How can a binder grip a surface that is partly oily and partly charged? This site on a STAS domain-containing protein from Streptomyces mixes helical leucines and alanines with arginines, acidic residues and exposed loop backbone. Covering nonpolar groups is generally favorable, but polar groups that lose their water need new partners.

The target sequence is: METTEPHVLRLPPSVGPADLPRLRTELTALMGRAGPGLPLVCDAADLARPTLAAVDALARLRLTAGRHGRTLVVSGAPPELRALLALTGLTALLGGPPPDTGPTP

The starting binder is a nanobody (VHH): QVQLQESGGGLVQAGGSLRLSCAASGFTFSEGSFGWYRQAPGKEREFVAAILLIGRTFYADSVKGRFTISRDNAKNTVYLQMNSLKPEDTAVYYCAAYDNVYMIDNLYWGQGTQVTVSS

A model of the two together, with the target as the first chain:
């Protein structure tokens, strides 16, 4: 069984709108524990068959982190999740910094 | 070098149908995931549909039930079947590709094909 680092929010295999209040609460608690200069990390290794609802939940968590001046990234994204994040315009979650001068989609 | 070329756009009456095609070259098509985006004048480009490597499909709520994305690996082509078209579907439609082997930060983009739906 993998251990959870204190600055990591582990995502379950299935994520939908009903999970979002709990995940936001966990994310907020994580902000209090993680160093302010570090990105907040969602471990998505178990999200092998993502839905658009899961992608929407990640987008909303990213906005929550952004309101607190924090960056959210996803770790361990399985191949389908990586492709879906890219194809829905959420490539920033995959850990690449956005271009400083480039246009955004 | 990756090249994506859209075709099949045009002028159609509301309620009509069109099928867009996206011919892909320059990477292993069977290792690609693909999407369609659209951009109306003065608006930001928006997601329409995606088909992932293993064939799972996803649709924006605004097109679900009316549009169908598909792929033909033998022809290196992605399709968007658009039925029950509405004037708000008027846009330039872009094909996009994600290379699952290299997992790059950006998509490859086509040049776009115009779809105009008249009332």
């Amino acid at each position: 069984m993998e251990t959870t680092e204190p600055h990591v929010l582990r995502l379950p295999p299935s994520v939908g709108p009903a999970d979002l209040p709990r995940l936001r609460t966990e994310l907020t608690a994580l902000m209090g524990r993680a160093g302010p200069g570090l990105p907040l990390v969602c471990d998505a290794a178990d999200l092998a068959r993502p839905t658009l609802a899961a992608v929407d939940a990640l987008a909303r968590l990213r906005l929550t982190a952004g309101r607190h001046g924090r960056t959210l990234v996803v770790s361990g994204a399985p191949p389908e999740l990586r492709a879906l994040l890219a194809l829905t315009g959420l490539t920033a979650l995959l850990g690449g910094p956005p271009p400083d001068t480039g246009p955004t989609p | 070098q990756v090249q994506l070329q859209e075709s099949g756009g045009g002028l159609v009456q509301a309620g009509g149908s069109l099928r867009l095609s996206c011919a892909a070259s320059g990477f292993t098509f069977s290792e690609g995931s693909f999407g369609w985006y659209r951009q109306a004048p003065g608006k930001e480009r928006e997601f329409v549909a995606a088909i992932l490597l293993i064939g799972r499909t996803f649709y924006a709520d605004s097109v679900k039930g009316r549009f169908t994305i598909s792929r033909d690996n033998a022809k290196n082509t992605v399709y968007l079947q658009m039925n029950s078209l509405k004037p708000e579907d008027t846009a330039v439609y872009y094909c996009a590709a994600y290379d699952n082997v290299y997992m790059i930060d950006n998509l490859y983009w086509g040049q776009g094909t115009q779809v105009t739906v008249s009332s």

Both chains are numbered sequentially, without an antibody numbering scheme. All structures are computed, and each change in binding reflects how a structure prediction model rates the variant's interface, not a measurement. Each round mutates the baseline, the best design so far.

Round 1. What does R56S do in the binder's CDR2?

Result: The variant is predicted to bind worse, so Arg56 stays. The arginine forms a salt bridge with target Glu80, hydrogen-bonds to the backbone of Pro50 and lies against Arg49 despite their like charges. Serine, short and neutral, keeps none of these contacts.

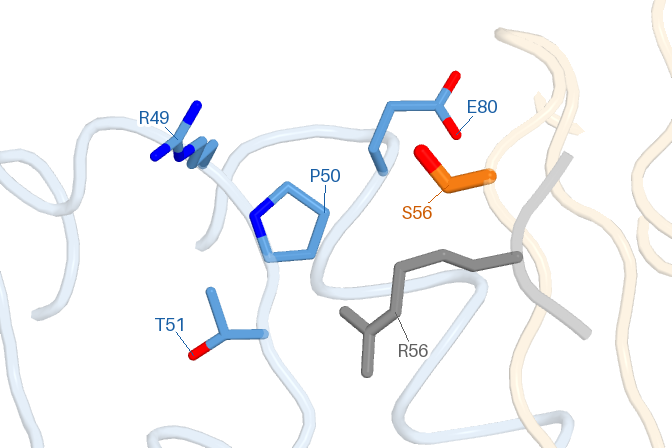
R56S beside target Arg49, Pro50, Thr51 and Glu80, with the old side chain gray, the new one orange and target residues blue. Throughout, dashed lines are the polar contacts of just the one model drawn; the text goes by what most predictions agree on, which may be fewer bonds.

Round 2. How does G35I in CDR1 fare?

Result: It ranks far worse and is dropped. Gly35 only grazes target Leu87, and with isoleucine the model cannot place the binder reliably. A branched side chain probably takes up room that the target helix needs.

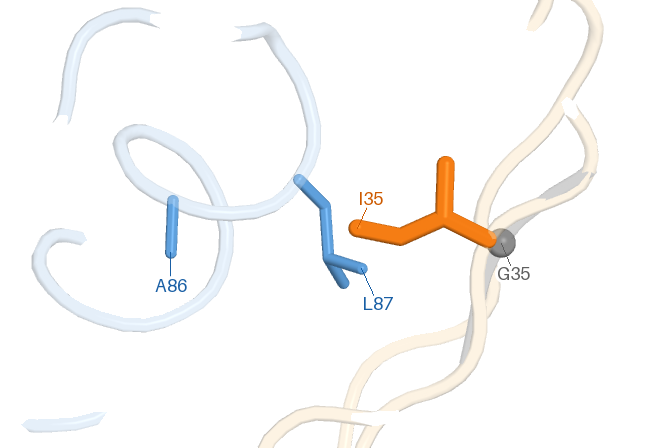
G35I overlaid on the baseline pose, with target Ala86 and Leu87.

Round 3. What follows from L53I+I54T in CDR2?

Result: The modelled interface improves, and both mutations enter the baseline. Ile54 merely rested against target Glu80, whereas Thr54 also hydrogen-bonds to it. Position 53 makes no lasting contact either way. Elsewhere, binder Tyr37 gains a hydrogen bond to the target's Thr88 backbone, and binder Met103 leaves target Arg82. Giving the carboxylate a polar partner plausibly helps, though neither mutation is tested alone.

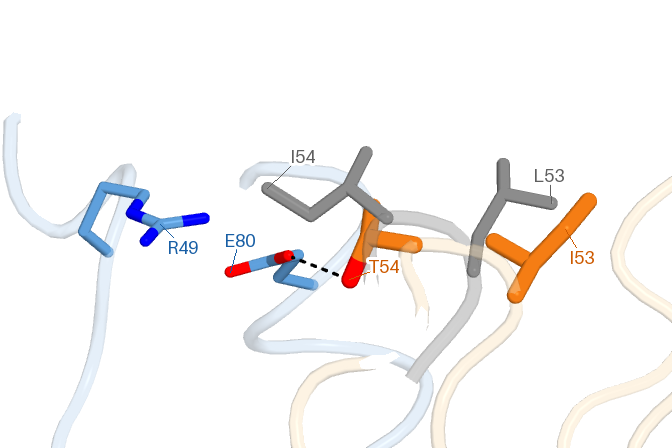
L53I+I54T with target Arg49 and Glu80.

Round 4. Where does M103G in CDR3 rank?

Result: It ranks better and is carried forward. Met103 has no stable contact by now, and glycine only brushes target Arg82, while binder Phe47 and Leu107 lose their packing against target Leu87. The contacts do not explain the gain.

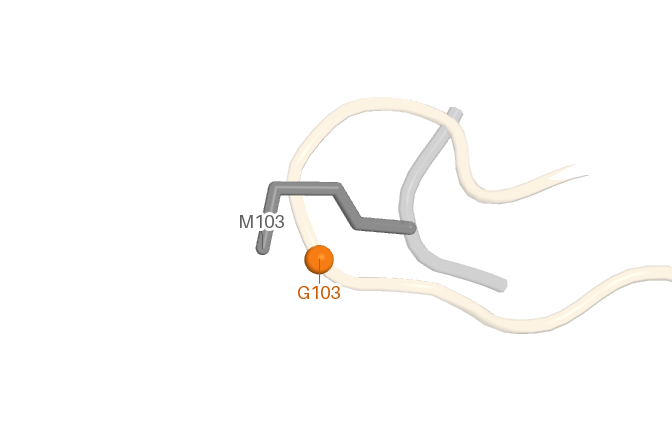
M103G in the binder.

Round 5. Does Y59I in CDR2 change anything?

Result: Predicted binding is about the same, and the baseline keeps Tyr59. Both side chains just skim target Leu52, which suggests that the ring contributes little to the interface.

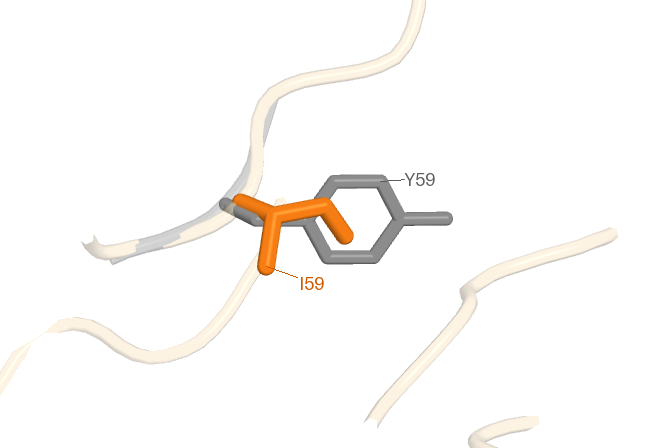
Y59I in the binder.

Round 6. What happens with S33R in CDR1?

Result: The design is predicted to bind far more weakly and is set aside. Ser33 lightly touches target Ala83 and Leu87, while the arginine variant finds no convincing placement. A long, charged side chain probably fits poorly against this nonpolar patch.

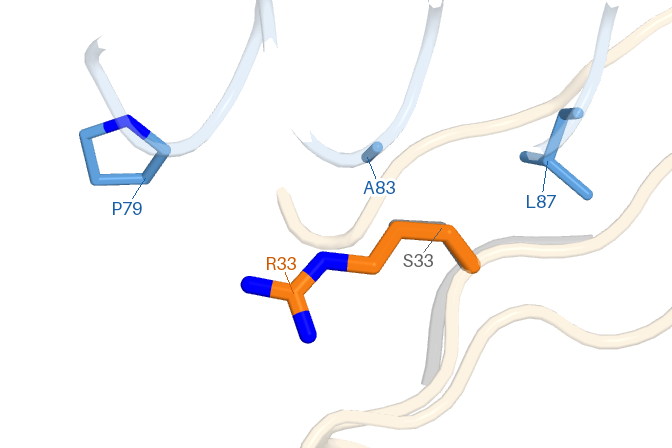
S33R overlaid on the baseline pose, with target Pro79, Ala83 and Leu87.

Round 7. And what of S33R+L107W, spanning CDR1 and CDR3?

Result: This pair also ranks far worse than the baseline, and neither mutation is kept. Leu107 normally rests on target Ala86, but the new complex is too uncertain to assign contacts. S33R causes a large loss by itself, so the only lesson about tryptophan is that it offers no rescue.

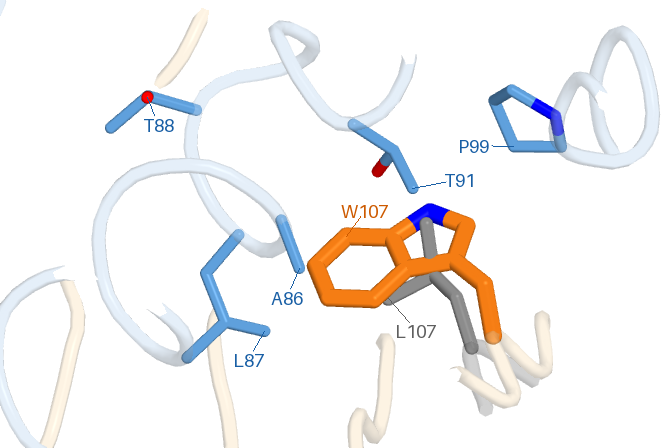
L107W overlaid on the baseline pose, with target Ala86, Leu87, Thr88, Thr91 and Pro99.

Round 8. How does the interface respond to Y98R in CDR3?

Result: The modelled interface deteriorates sharply, so Tyr98 remains. Its ring lies across target Arg82, Ala83, Ala86 and Leu87. With arginine no dependable binding arrangement emerges, perhaps because the aromatic cover is gone and a positive charge approaches Arg82.

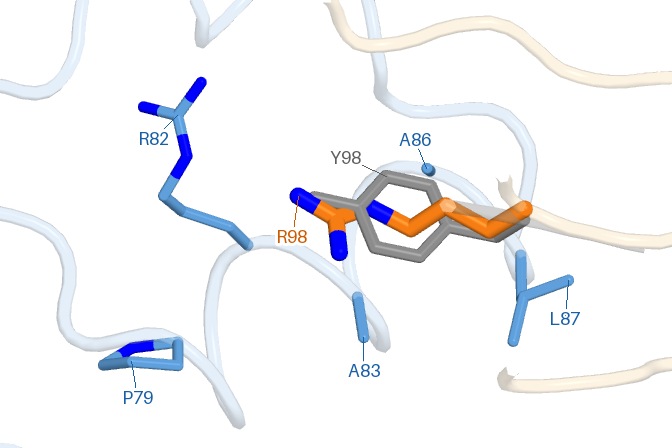
Y98R with target Pro79, Arg82, Ala83, Ala86 and Leu87.

Round 9. What does S33T, an added methyl group in CDR1, do?

Result: It is predicted to bind far worse, and serine is retained. Threonine presses on target Ala83 and Leu87, which serine only grazed. Binder Phe58 gains contact with target Thr51, but binder Tyr37, Asp105 and Leu107 lose packing against target Thr88, Leu94 and Ala86, respectively. The extra bulk may act as a wedge, adding contact locally at the expense of the fit elsewhere.

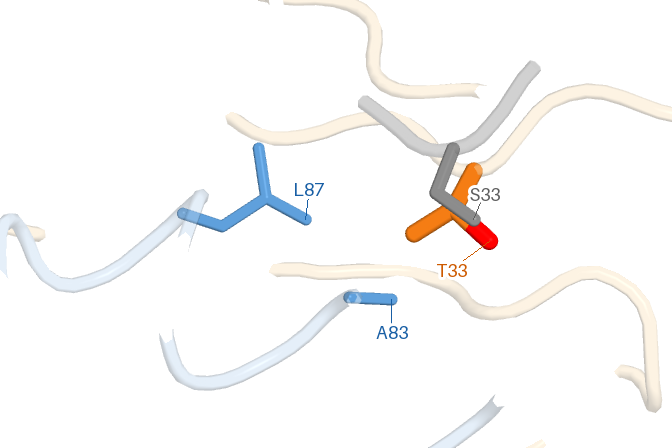
S33T with target Ala83 and Leu87.

Round 10. How does R56K in CDR2 compare with the baseline?

Result: Lysine ranks far worse and is discarded. It remains near the positive charge of target Arg49 but loses the packing there, the Glu80 salt bridge and the Pro50 backbone hydrogen bond. Together with R56S, this suggests that the site needs the reach and hydrogen-bonding geometry of arginine's flat guanidinium group, beyond its charge.

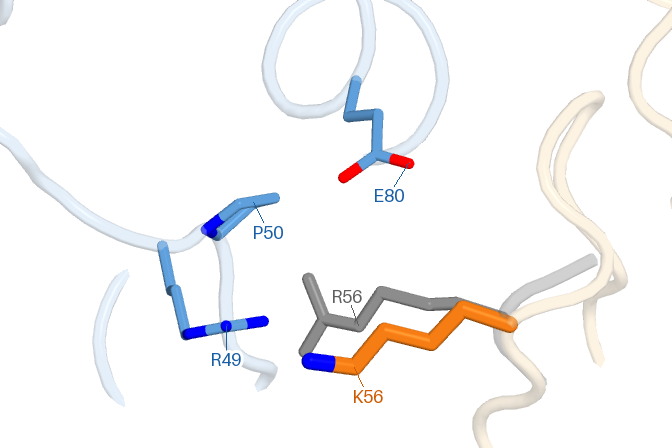
R56K with target Arg49, Pro50 and Glu80.

Round 11. What is the effect of E31D in CDR1?

Result: The ranking is essentially unchanged, and Glu31 stays. Neither acid engages the target consistently, so side-chain length seems to matter little here.

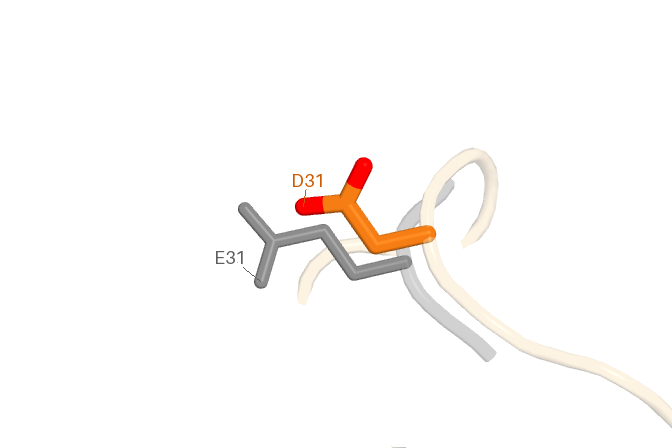
E31D in the binder.

Round 12. What comes of I53W in CDR2?

Result: The variant is predicted to bind more tightly and becomes the baseline. Ile53 had no persistent contact, whereas tryptophan lies against target Pro79 and Glu80. Its broad ring appears to reach a surface that both leucine and isoleucine miss, and proline is a common partner for aromatic rings.

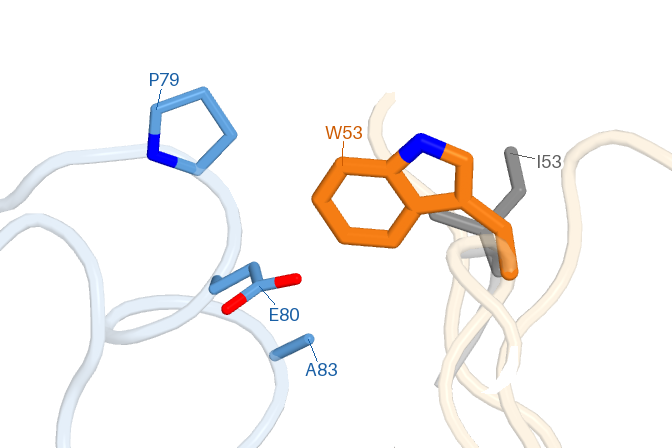
I53W with target Pro79, Glu80 and Ala83.

Round 13. How does D105W in CDR3 turn out?

Result: The modelled interface deteriorates, so Asp105 is kept. Aspartate forms a salt bridge with target Arg82, while tryptophan finds no regular partner. Binder Ala50 gains packing against target Leu87, apparently too little to replace the charge pair.

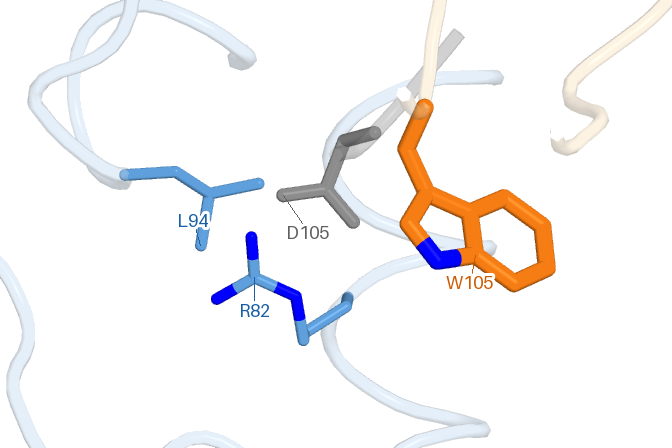
D105W with target Arg82 and Leu94.

Round 14. What does G35R+L52M do across CDR1 and CDR2?

Result: It ranks far worse, leaving the baseline intact. Binder Gly35 had sat at the edge of target Leu87, and binder Leu52 against target Glu80, but now the model cannot settle on a complex. Crowding at position 35 would agree with G35I, although the methionine's share is unknown.

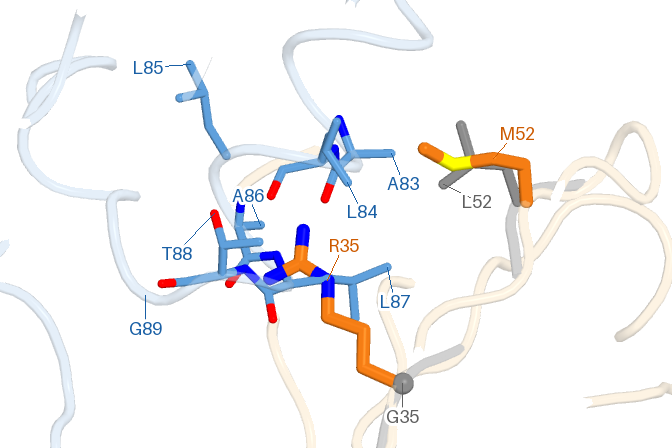
G35R+L52M overlaid on the baseline pose, with target Ala83 through Gly89.

Round 15. Where does N100Q+L107M in CDR3 land?

Result: It ranks about level with the baseline and is not adopted. Either amide at binder position 100 only brushes target Arg82. Met107 keeps leucine's contact with target Ala86 and adds Leu87 and Pro99, while binder Trp109 gains a hydrogen bond to the target's Asp100 backbone and packing against Thr101. Extra contacts need not mean better predicted binding.

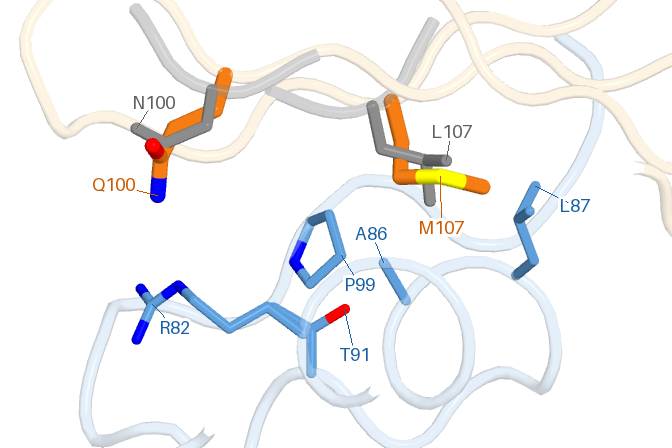
N100Q+L107M with target Arg82, Ala86, Leu87, Thr91 and Pro99.

Round 16. What follows from W53I+D105K in CDR2 and CDR3?

Result: The pair is predicted to bind far more weakly and is dropped. It removes the ring that covers target Pro79 and Glu80 and reverses the charge facing target Arg82, leaving no trustworthy model of the complex. Rounds 12 and 13 suggest that both changes cost something, but their shares cannot be separated.

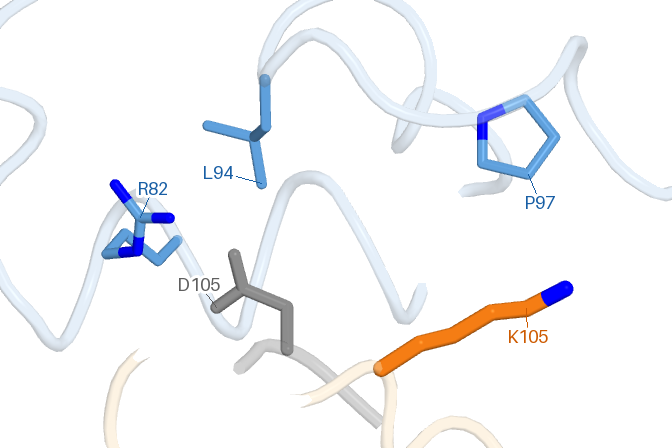
D105K overlaid on the baseline pose, with target Arg82, Leu94 and Pro97.

Round 17. How do the aromatic swaps Y59F+Y98W fare in CDR2 and CDR3?

Result: They rank far worse, and both tyrosines stay. Phe59 still skims target Leu52, and Trp98 meets the same target residues as Tyr98: Arg82, Ala83, Ala86 and Leu87. The contacts therefore leave the loss unexplained. Since position 59 tolerated isoleucine, the larger ring at 98 is the likelier cause, though it is not tested alone.

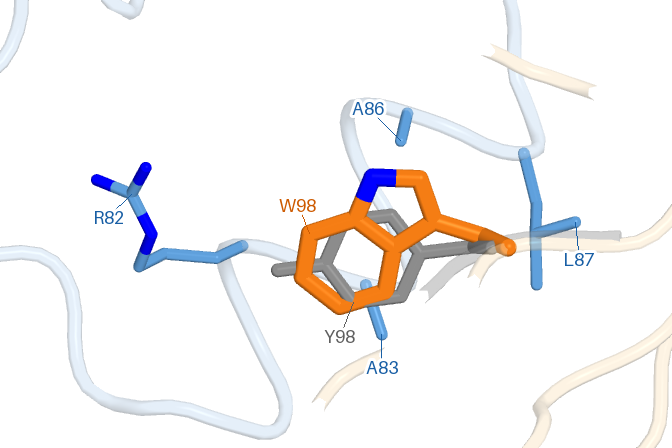
Y98W with target Arg82, Ala83, Ala86 and Leu87.

The best design in the series is the baseline from round 12, which differs from the start by L53W+I54T+M103G. It ranks far better than the start, and its interface is predicted with confidence.

Its sequence is: QVQLQESGGGLVQAGGSLRLSCAASGFTFSEGSFGWYRQAPGKEREFVAAILWTGRTFYADSVKGRFTISRDNAKNTVYLQMNSLKPEDTAVYYCAAYDNVYGIDNLYWGQGTQVTVSS

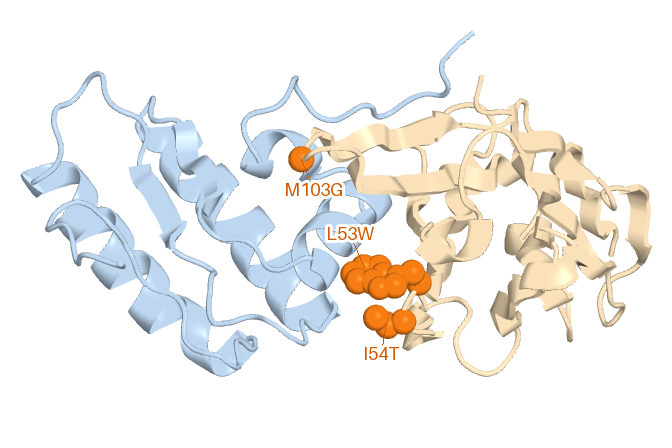
The whole final complex, with the target pale blue, the binder pale orange and side chains that differ from the start as orange spheres.

The predictions favor a binder that surrounds target Glu80 with CDR2: arginine at 56 for a salt bridge and a nearby backbone hydrogen bond, threonine at 54 as a polar partner, and tryptophan at 53 extending onto target Pro79. In CDR3 they favor tyrosine at 98 across the helix face, aspartate at 105 opposite target Arg82, and glycine over methionine at 103.

Other binder positions support the modelled interface without having been varied. Tyr37 hydrogen-bonds to the target backbone from Leu87 to Gly89, Phe47 and Phe58 together cover target Leu52, Leu84 and Thr88, and Arg45 pairs with target Asp100.

The predictions disfavor enlarging binder Ser33 or Gly35 near target Leu87, and giving up the salt bridges at 56 or 105. Peripheral positions such as 31 and 59 tolerate change, but within the main contact area even conservative mutations such as S33T and R56K carry a large predicted cost.